# Design review: a minibinder for a YdhG-like domain-containing protein

The target is a YdhG-like domain-containing protein from the Terrabacteria group.

Target sequence: MATNSTADETTDGFTDDERAAMKERAKEVRGKKAKVDPLQDLLEKIAALPDDDRLLAERVHAIVTEVAPALSPKTWYGMPAWAKDGKVVVFVQPASKFKARYATLGFNDDATLDDGDIWATSFAVTQVTPAVEQQIRELVARAAD

Starting binder sequence: SAEEDRRIFRRFLEEDGRMYERFMQKAENAPGVSDEQRARFVAEALELIQILVDAYREEEARQ

Predicted complex (target, then binder):
């Protein structure tokens, strides 16, 4: 029988949010020199986030500024990010962007988090407590080293 | 030229390779779909990737 399946469990290919992220990335690539102040652009993107996502992104930005000041702010698929030599090292994927249960603190290939033959590159964040901030601080410091 | 196309794609992979891999893997490994549905999903993934590659081509041409 046709059930009233909730829309969230259907996999019909790519979601509208995923398509929009690709289009946002294309704008970022085309408009690299349209914004001369990437910090201001990042701050505006963070300010537009809903409360919990905004708090996380604000705290990550502050932590990056403190422990990894050589990383440069930018946006990446419309998400807050921090880069080394133009390559994103760490980013915040807001929960609201893809309607997820949690935000993600993510690290790309240039993040120096290597630890043996297996290590984490992506972390779910549901609440920004002092203990979580300390963990983020340690991760960011290692990733940027 | 073919050399230019290769260079543009390499630039794309350097900055967006993780997302390229995620999109292709999602399409190729979609559970519970027919072979025909999978082919359409893969085609959509490639179309989305081409949007980015075209953006890189356009950005390079402005330099």
């Amino acid at each position: 029988m046709a059930t009233n399946s909730t829309a969230d469990e259907t996999t019909d290919g790519f979601t509208d949010d995923e398509r929009a992220a690709m289009k946002e990335r294309a704008k970022e690539v085309r408009g690299k020199k349209a914004k001369v102040d990437p910090l201001q652009d990042l701050l505006e993107k963070i300010a537009a986030l809903p409360d919990d996502d905004r708090l996380l992104a604000e705290r990550v930005h502050a932590i990056v500024t403190e422990v990894a000041p050589a990383l440069s702010p930018k946006t990446w698929y419309g998400m807050p990010a921090w880069a080394k030599d133009g390559k994103v090292v760490v980013f915040v994927q807001p929960a609201s962007k893809f309607k997820a249960r949690y935000a993600t603190l993510g690290f790309n290939d240039d993040a120096t988090l290597d630890d043996g033959d297996i290590w984490a590159t992506s972390f779910a964040v549901t609440q920004v407590t002092p203990a979580v901030e300390q963990q983020i601080r340690e991760l960011v410091a290692r990733a940027a080293d | 030229s073919a050399e230019e196309d290769r260079r543009i794609f390499r630039r794309f992979l350097e900055e967006d390779g993780r997302m390229y891999e995620r999109f292709m893997q999602k399409a190729e490994n979609a559970p519970g779909v027919s072979d025909e549905q999978r082919a359409r999903f893969v085609a959509e993934a490639l179309e989305l990737i081409q949007i980015l590659v075209d953006a890189y081509r356009e950005e390079e041409a402005r330099q």

Every structure and every effect on binding here is a computational judgment of the interface, not a measurement.

## The helix faces around target R25 and Y77

The first step changes D to E at position 16 of the starting binder, which serves as the baseline. Binder D16, on helix 1, forms a salt bridge with target R25 and a hydrogen bond to target Y77. When this change is introduced, predicted binding is weakened. E16 keeps both interactions and packs against the same residues, but binder Y56 loses its hydrogen bond to target R25. The longer side chain may disturb the arrangement around that arginine.

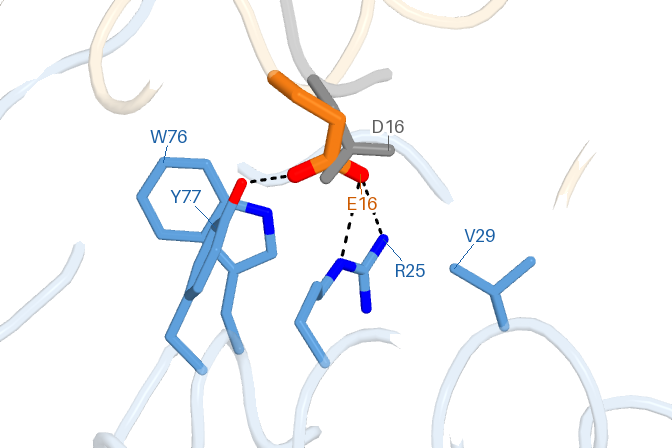
D to E at position 16, with the old side chain in gray, the new one in orange and target R25, V29, W76 and Y77 in blue. Dashes in these pictures mark polar contacts in a single prediction; a bond that most other predictions lack is treated as absent in the text.

The next step pairs R to D at position 18 with M to L at position 19. Binder R18 hydrogen-bonds to target N108 and the backbone of target F107, while binder M19 rests on target Y77. After these changes, the binder is predicted to hold on far more loosely than the baseline does. D18 has no lasting partner, and L19 touches target M22 and Y77. Binder E15 also loses its salt bridge to target R25. A short acid probably cannot replace arginine's reach and hydrogen-bond donors, though neither change is tested alone.

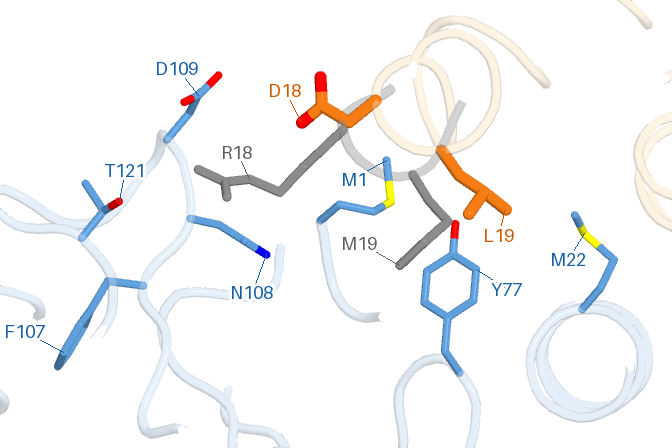
R to D at position 18 and M to L at position 19, with target M22, Y77, F107 and N108.

On helix 2, I to L at position 51 comes with L to Y at position 52. Binder I51 only grazes target A26 and R30, whereas L52 sits among target M22, R25, A26 and Y77. Given these changes, the variant is expected to fall far short of the baseline in binding. No reliable bound structure emerges. Tyrosine may be too bulky or polar for the space leucine fills.

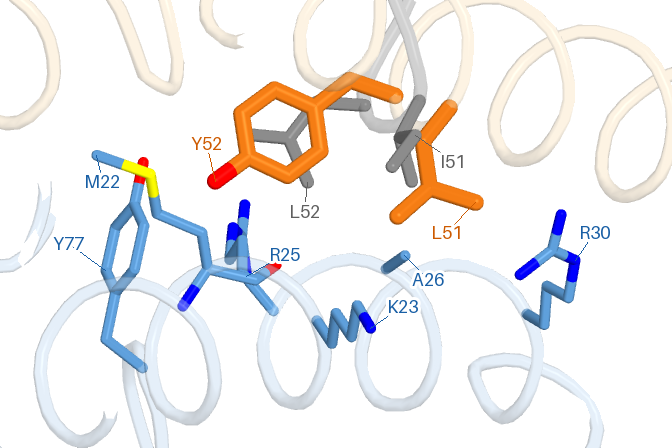
I to L at position 51 and L to Y at position 52, with target M22, R25, A26, R30 and Y77.

## From the target's N108 loop to its F14 loop

This step combines D to G at position 16, R to M at position 18, A to I at position 27 and E to Q at position 44. Binder D16 engages target R25 and Y77, and R18 reaches target F107 and N108. Binder A27 and E44 touch target F14, with E44 also pairing with target R19. Afterward, the binder is predicted to bind much more loosely. Its placement is uncertain, and the removal of charged groups that had polar partners is a plausible cause.

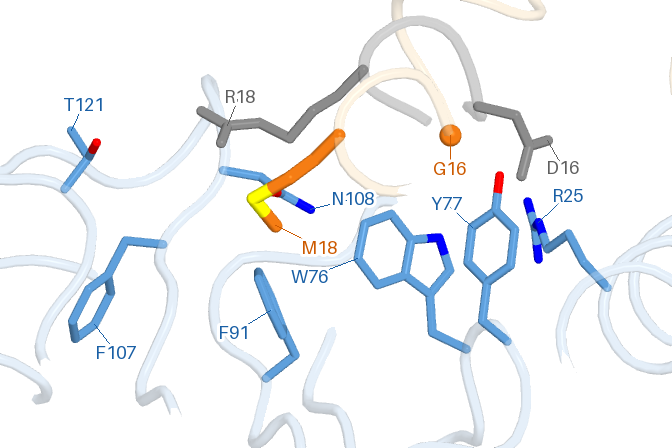
D to G at position 16 and R to M at position 18, with target R25, Y77, F107 and N108.

Next come E to V at position 14, A to D at position 27, A to L at position 45 and L to F at position 52. Binder E14 brushes target K87, both alanines lie against target F14, and L52 occupies the patch around target M22. Benchmarked against the baseline, the variant ranks far lower for predicted binding, with no dependable pose. Charge or bulk beside target F14 could be responsible, as could a ring at binder position 52.

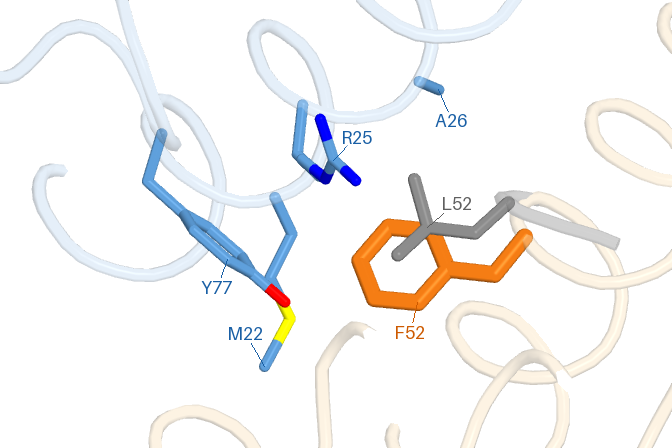
L to F at position 52, with target M22, R25, A26 and Y77.

Another step makes F to S at position 23, F to L at position 41, E to L at position 44 and E to I at position 59. Binder F23 covers target F14, E18 and M22, and F41 meets target G13. Binder E44 contacts target F14 and R19, while E59 skims target V29. Placed in the baseline, these changes shift computed binding very unfavorably. The complex cannot be modelled with confidence, perhaps because aromatic packing and a salt bridge go together.

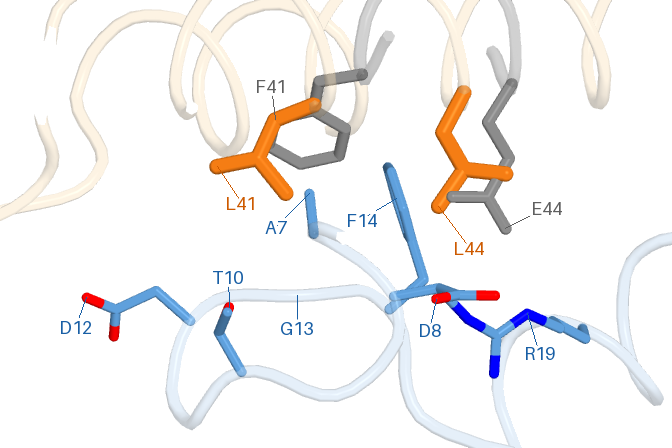
F to L at position 41 and E to L at position 44, with target D12, G13, F14 and R19.

## Helix 1 opposite target R25 and Y77

D to S at position 16 is tried alone, replacing the acid that bonds to target R25 and Y77. When it is introduced, predicted binding is greatly weakened, and the binder has no well-defined position. Together with the glutamate result, this suggests that the site depends on both the negative charge and the length of aspartate.

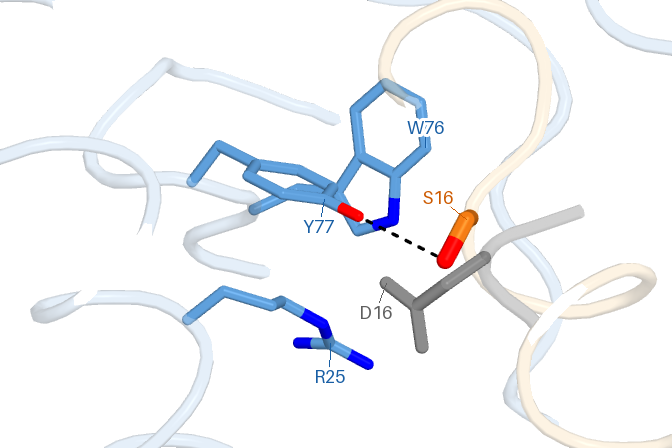
D to S at position 16, with target R25, W76 and Y77.

D to H at position 16 then accompanies M to V at position 19. Both original residues contact target Y77, and D16 also pairs with target R25. After these changes, the modelled binder holds on far more loosely than the baseline does. There are no trustworthy contacts to inspect, but a mostly neutral histidine is probably a poor partner for arginine. The shorter valine may add to the cost.

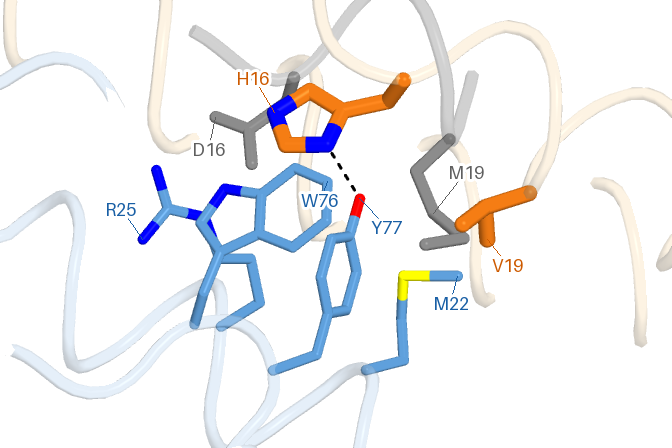
D to H at position 16 and M to V at position 19, with target M22, R25, W76 and Y77.

## Along the target from F14 to R30

This step makes A to I at position 45 and L to V at position 48. Both original residues touch target F14, and L48 extends to target R19 and M22. Given the pair, the variant is expected to bind far less well than the baseline. Its binding mode is unresolved. Moving bulk from one position to the other may spoil the fit, and both replacements are beta-branched, which helices tend to disfavor.

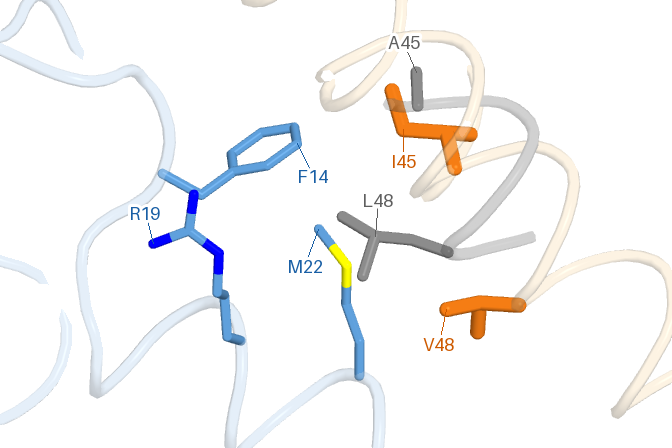
A to I at position 45 and L to V at position 48, with target F14, R19 and M22.

K to A at position 26 is combined with E to Y at position 44. Binder K26 and E44 both lean on target F14 and form salt bridges with target E18 and R19, respectively. After the changes, the prediction is for much looser binding, without a reliable pose. Neither replacement carries a charge, so the loss of those bridges is a reasonable explanation.

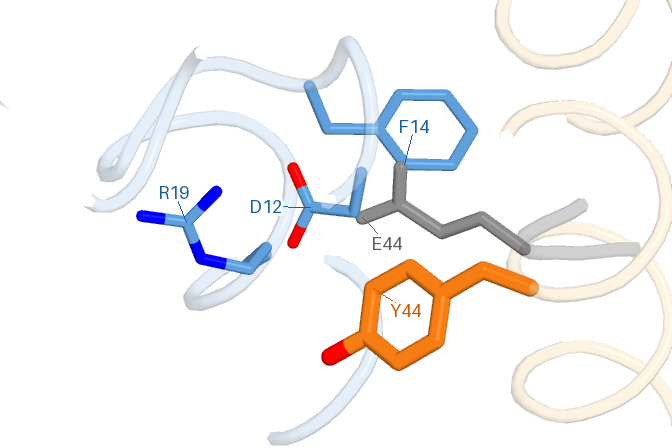
E to Y at position 44, with target D12, F14 and R19.

The following step brings M to I at position 19, L to N at position 48, A to F at position 55 and E to Y at position 58. Binder M19 touches target Y77, and L48 touches target F14, R19 and M22. Binder A55 nestles against target A26, V29 and R30, and E58 pairs with that arginine. Against the baseline, the variant ranks far lower for computed binding and cannot be placed confidently. A polar residue at 48 and crowding at 55 are both candidate causes.

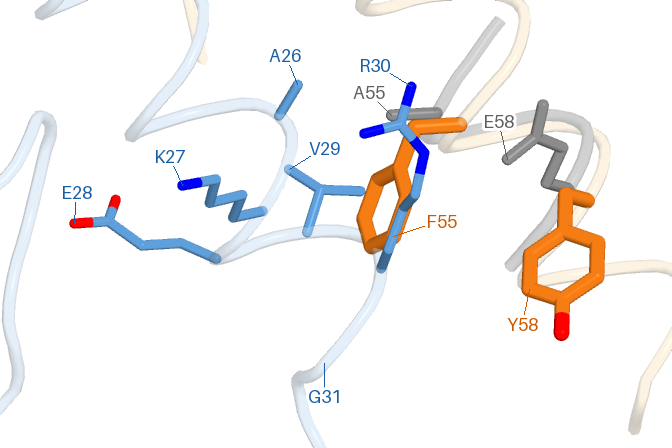
A to F at position 55 and E to Y at position 58, laid onto the earlier design's pose beside target A26, V29 and R30.

## The rim at target E18 and the stretch from R25 to R30

R to Y at position 22 replaces a binder residue with no persistent target contact. Placed in the baseline, it shifts predicted binding favorably. Y22 packs against target E18 and hydrogen-bonds to it, so the ring and hydroxyl probably extend the interface. This variant becomes the baseline.

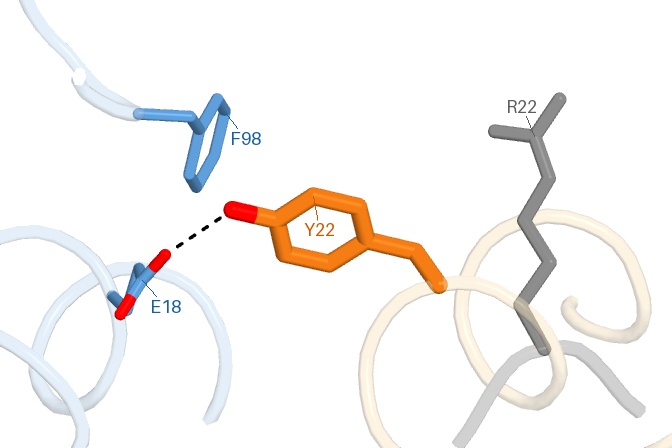
R to Y at position 22, with target E18 and F98.

The next step applies E to Y at position 15, Y to K at position 22, P to T at position 31 and A to W at position 55. Binder E15 pairs with target R25, Y22 contacts target E18, and the loop residue P31 grazes target T11. Binder A55 faces target A26, V29 and R30. When these changes are introduced, predicted binding is sharply weakened and no clear pose remains. Tryptophan may not fit against the target helix, and removing Y22 may contribute.

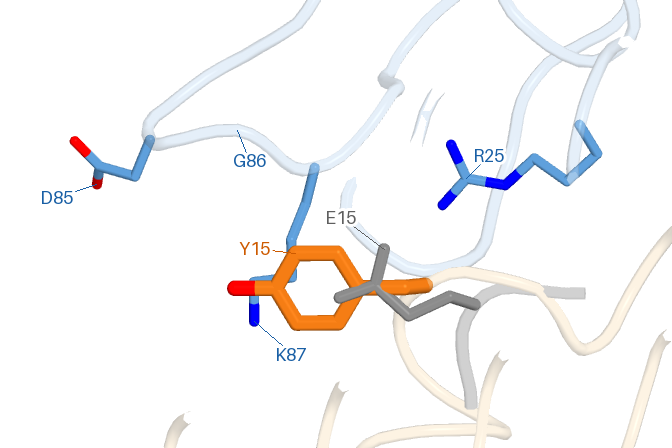
E to Y at position 15, with target R25, D85, G86 and K87.

Then come D to W at position 16, L to Q at position 48, A to E at position 55 and R to E at position 62. Binder D16 bonds to target R25 and Y77, L48 and A55 pack along the target helix, and R62 hydrogen-bonds to the backbone of target R30. After these changes, the binder is expected to hold on far more loosely than the baseline does. Its position is again uncertain. Losing D16 could be enough, and polar groups at the packing sites may compound it.

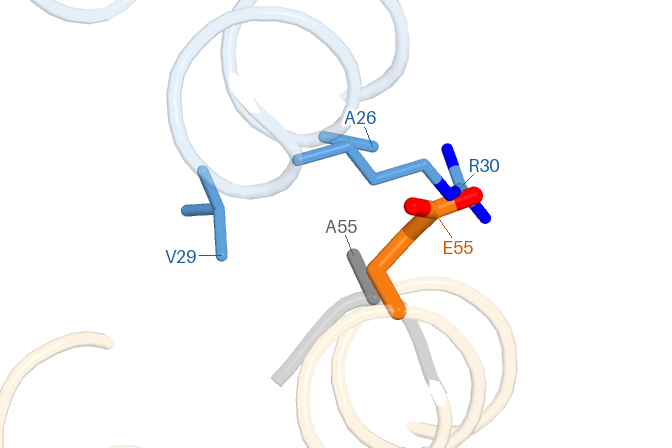
A to E at position 55, laid onto the earlier design's pose beside target A26, V29 and R30.

## Around target G13, F14 and M22

This step makes M to Q at position 19, P to E at position 31, F to Y at position 41 and R to Q at position 62. Binder M19 rests on target Y77, P31 brushes target T11, and R62 bonds to the backbone of target R30. In this baseline, binder F41 lies along target T11 through F14. Given these changes, the variant is expected to fall short of the baseline in binding. Q19 still meets target Y77, but Y41 keeps only target D12 and G13, E31 has no stable partner, and Q62 scarcely reaches target R30. Thinner contact at both ends of helix 2 may explain the decline.

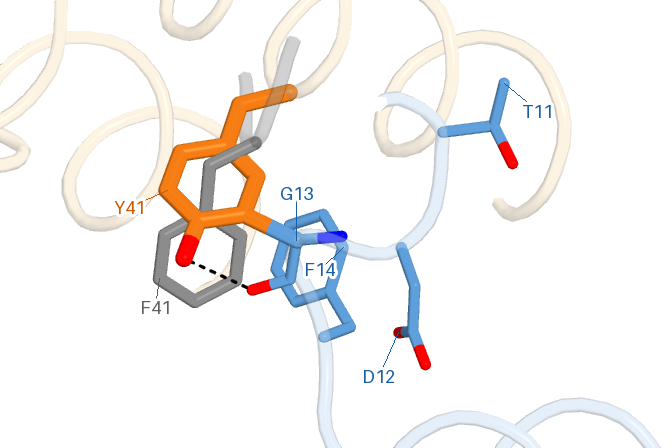
F to Y at position 41, with target T11, D12, G13 and F14.

E to R at position 21 is paired with F to V at position 23. Binder E21 has no consistent partner, while F23 packs against target F14, E18 and M22. After these changes, the binder is predicted to bind tighter. R21 forms a salt bridge with target D109, and V23 retains target F14 and M22 but not E18. The new charge pair may outweigh the reduced packing, although the effects are not separated. Both changes enter the baseline.

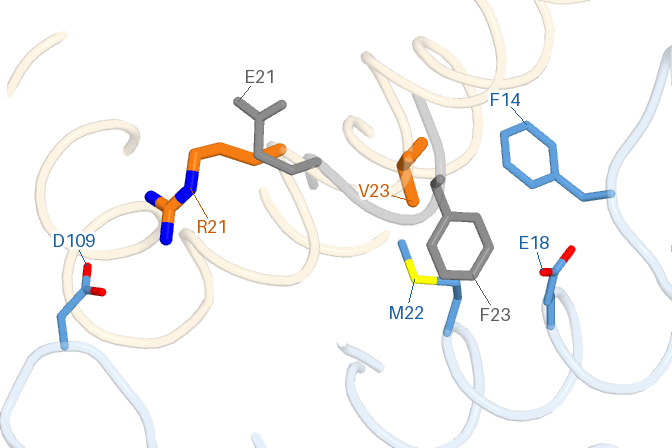
E to R at position 21 and F to V at position 23, with target F14, E18, M22 and D109.

The next step combines E to N at position 15, V to W at position 23, K to R at position 26 and L to I at position 52. Binder E15 pairs with target R25, V23 touches target F14 and M22, and K26 contacts target F14 and E18. Binder L52 sits among target M22, R25, A26 and Y77. Benchmarked against the baseline, the variant ranks higher for predicted binding, and all these changes are carried forward.

W23 spreads across target F14, E18, A21, M22, Y77 and F98. N15 makes a backbone hydrogen bond with target W76. R26 keeps the bridge to target E18 and bonds to the backbone of target G13, while I52 gives up target A26. Elsewhere, binder Y22 trades target E18 for F98, R18 gains the backbone of target T121, and M19 gains target M79. The broad indole ring plausibly suits this largely hydrophobic patch, but no single change can be credited.

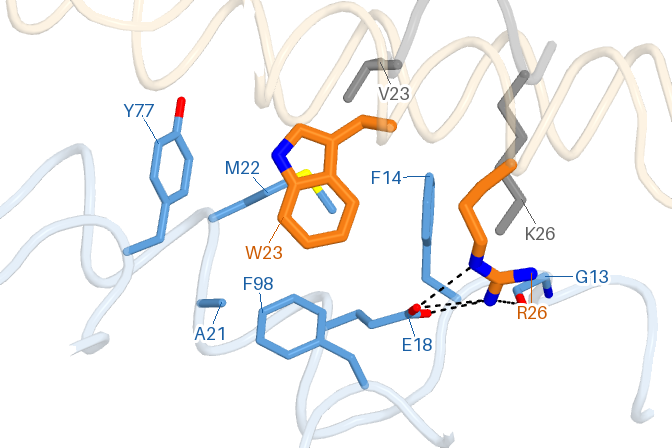
V to W at position 23 and K to R at position 26, with target G13, F14, E18, A21, M22, Y77 and F98.

E to D at position 44 shortens the acid that packs against target F14 and pairs with target R19. Placed in the baseline, it leaves predicted binding about where it was. D44 keeps the salt bridge but loses the packing, and binder V33 picks up target D12. Charge may matter more than length here. The baseline keeps E44.

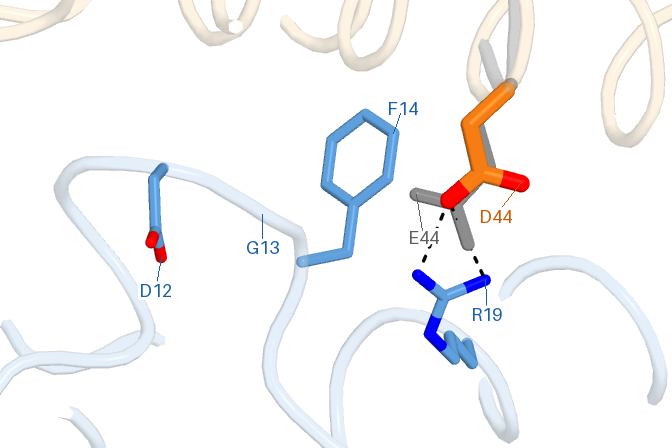
E to D at position 44, with target D12, G13, F14 and R19.

## The whole interface

The best design overall ranks far above the start for predicted binding, and its interface is modelled with confidence. It differs from the start by N15, R21, Y22, W23, R26 and I52.

Final binder sequence: SAEEDRRIFRRFLENDGRMYRYWMQRAENAPGVSDEQRARFVAEALELIQIIVDAYREEEARQ

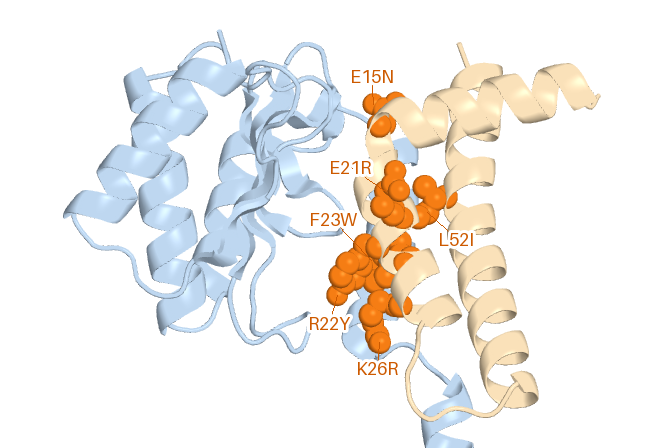
The final complex, with the target in pale blue, the binder in pale orange and the side chains that differ from the start as orange spheres.

On helix 1, the predictions favor aspartate at position 16, facing target R25 and Y77, where even glutamate costs something. Tyrosine at 22 is favored over arginine in isolation. The best design also has tryptophan at 23 spanning target F14, M22, Y77 and F98, with methionine at 19 against target W76, Y77 and M79. Around them, arginine at 18 reaches target F107, N108 and T121, arginine at 26 pairs with target E18, and asparagine at 15 meets target W76. Arginine at 21 is less certain, since its bridge to target D109 is not among the final contacts.

On helix 2, the predictions favor phenylalanine at 41 and alanine at 45 beside target F14, aliphatic side chains at 48 and 52 around target M22, and alanine at 55. An acid of either length at 44 pairs with target R19. Binder Y56 and E58 supply polar contacts to target R25 and R30, respectively.

The predictions argue most directly against replacing binder D16. They also suggest avoiding rings at 52 and 55, extra bulk at 45, polar residues at 48, and removal of the native charge at 18 or 44, though these cautions rest on combined changes.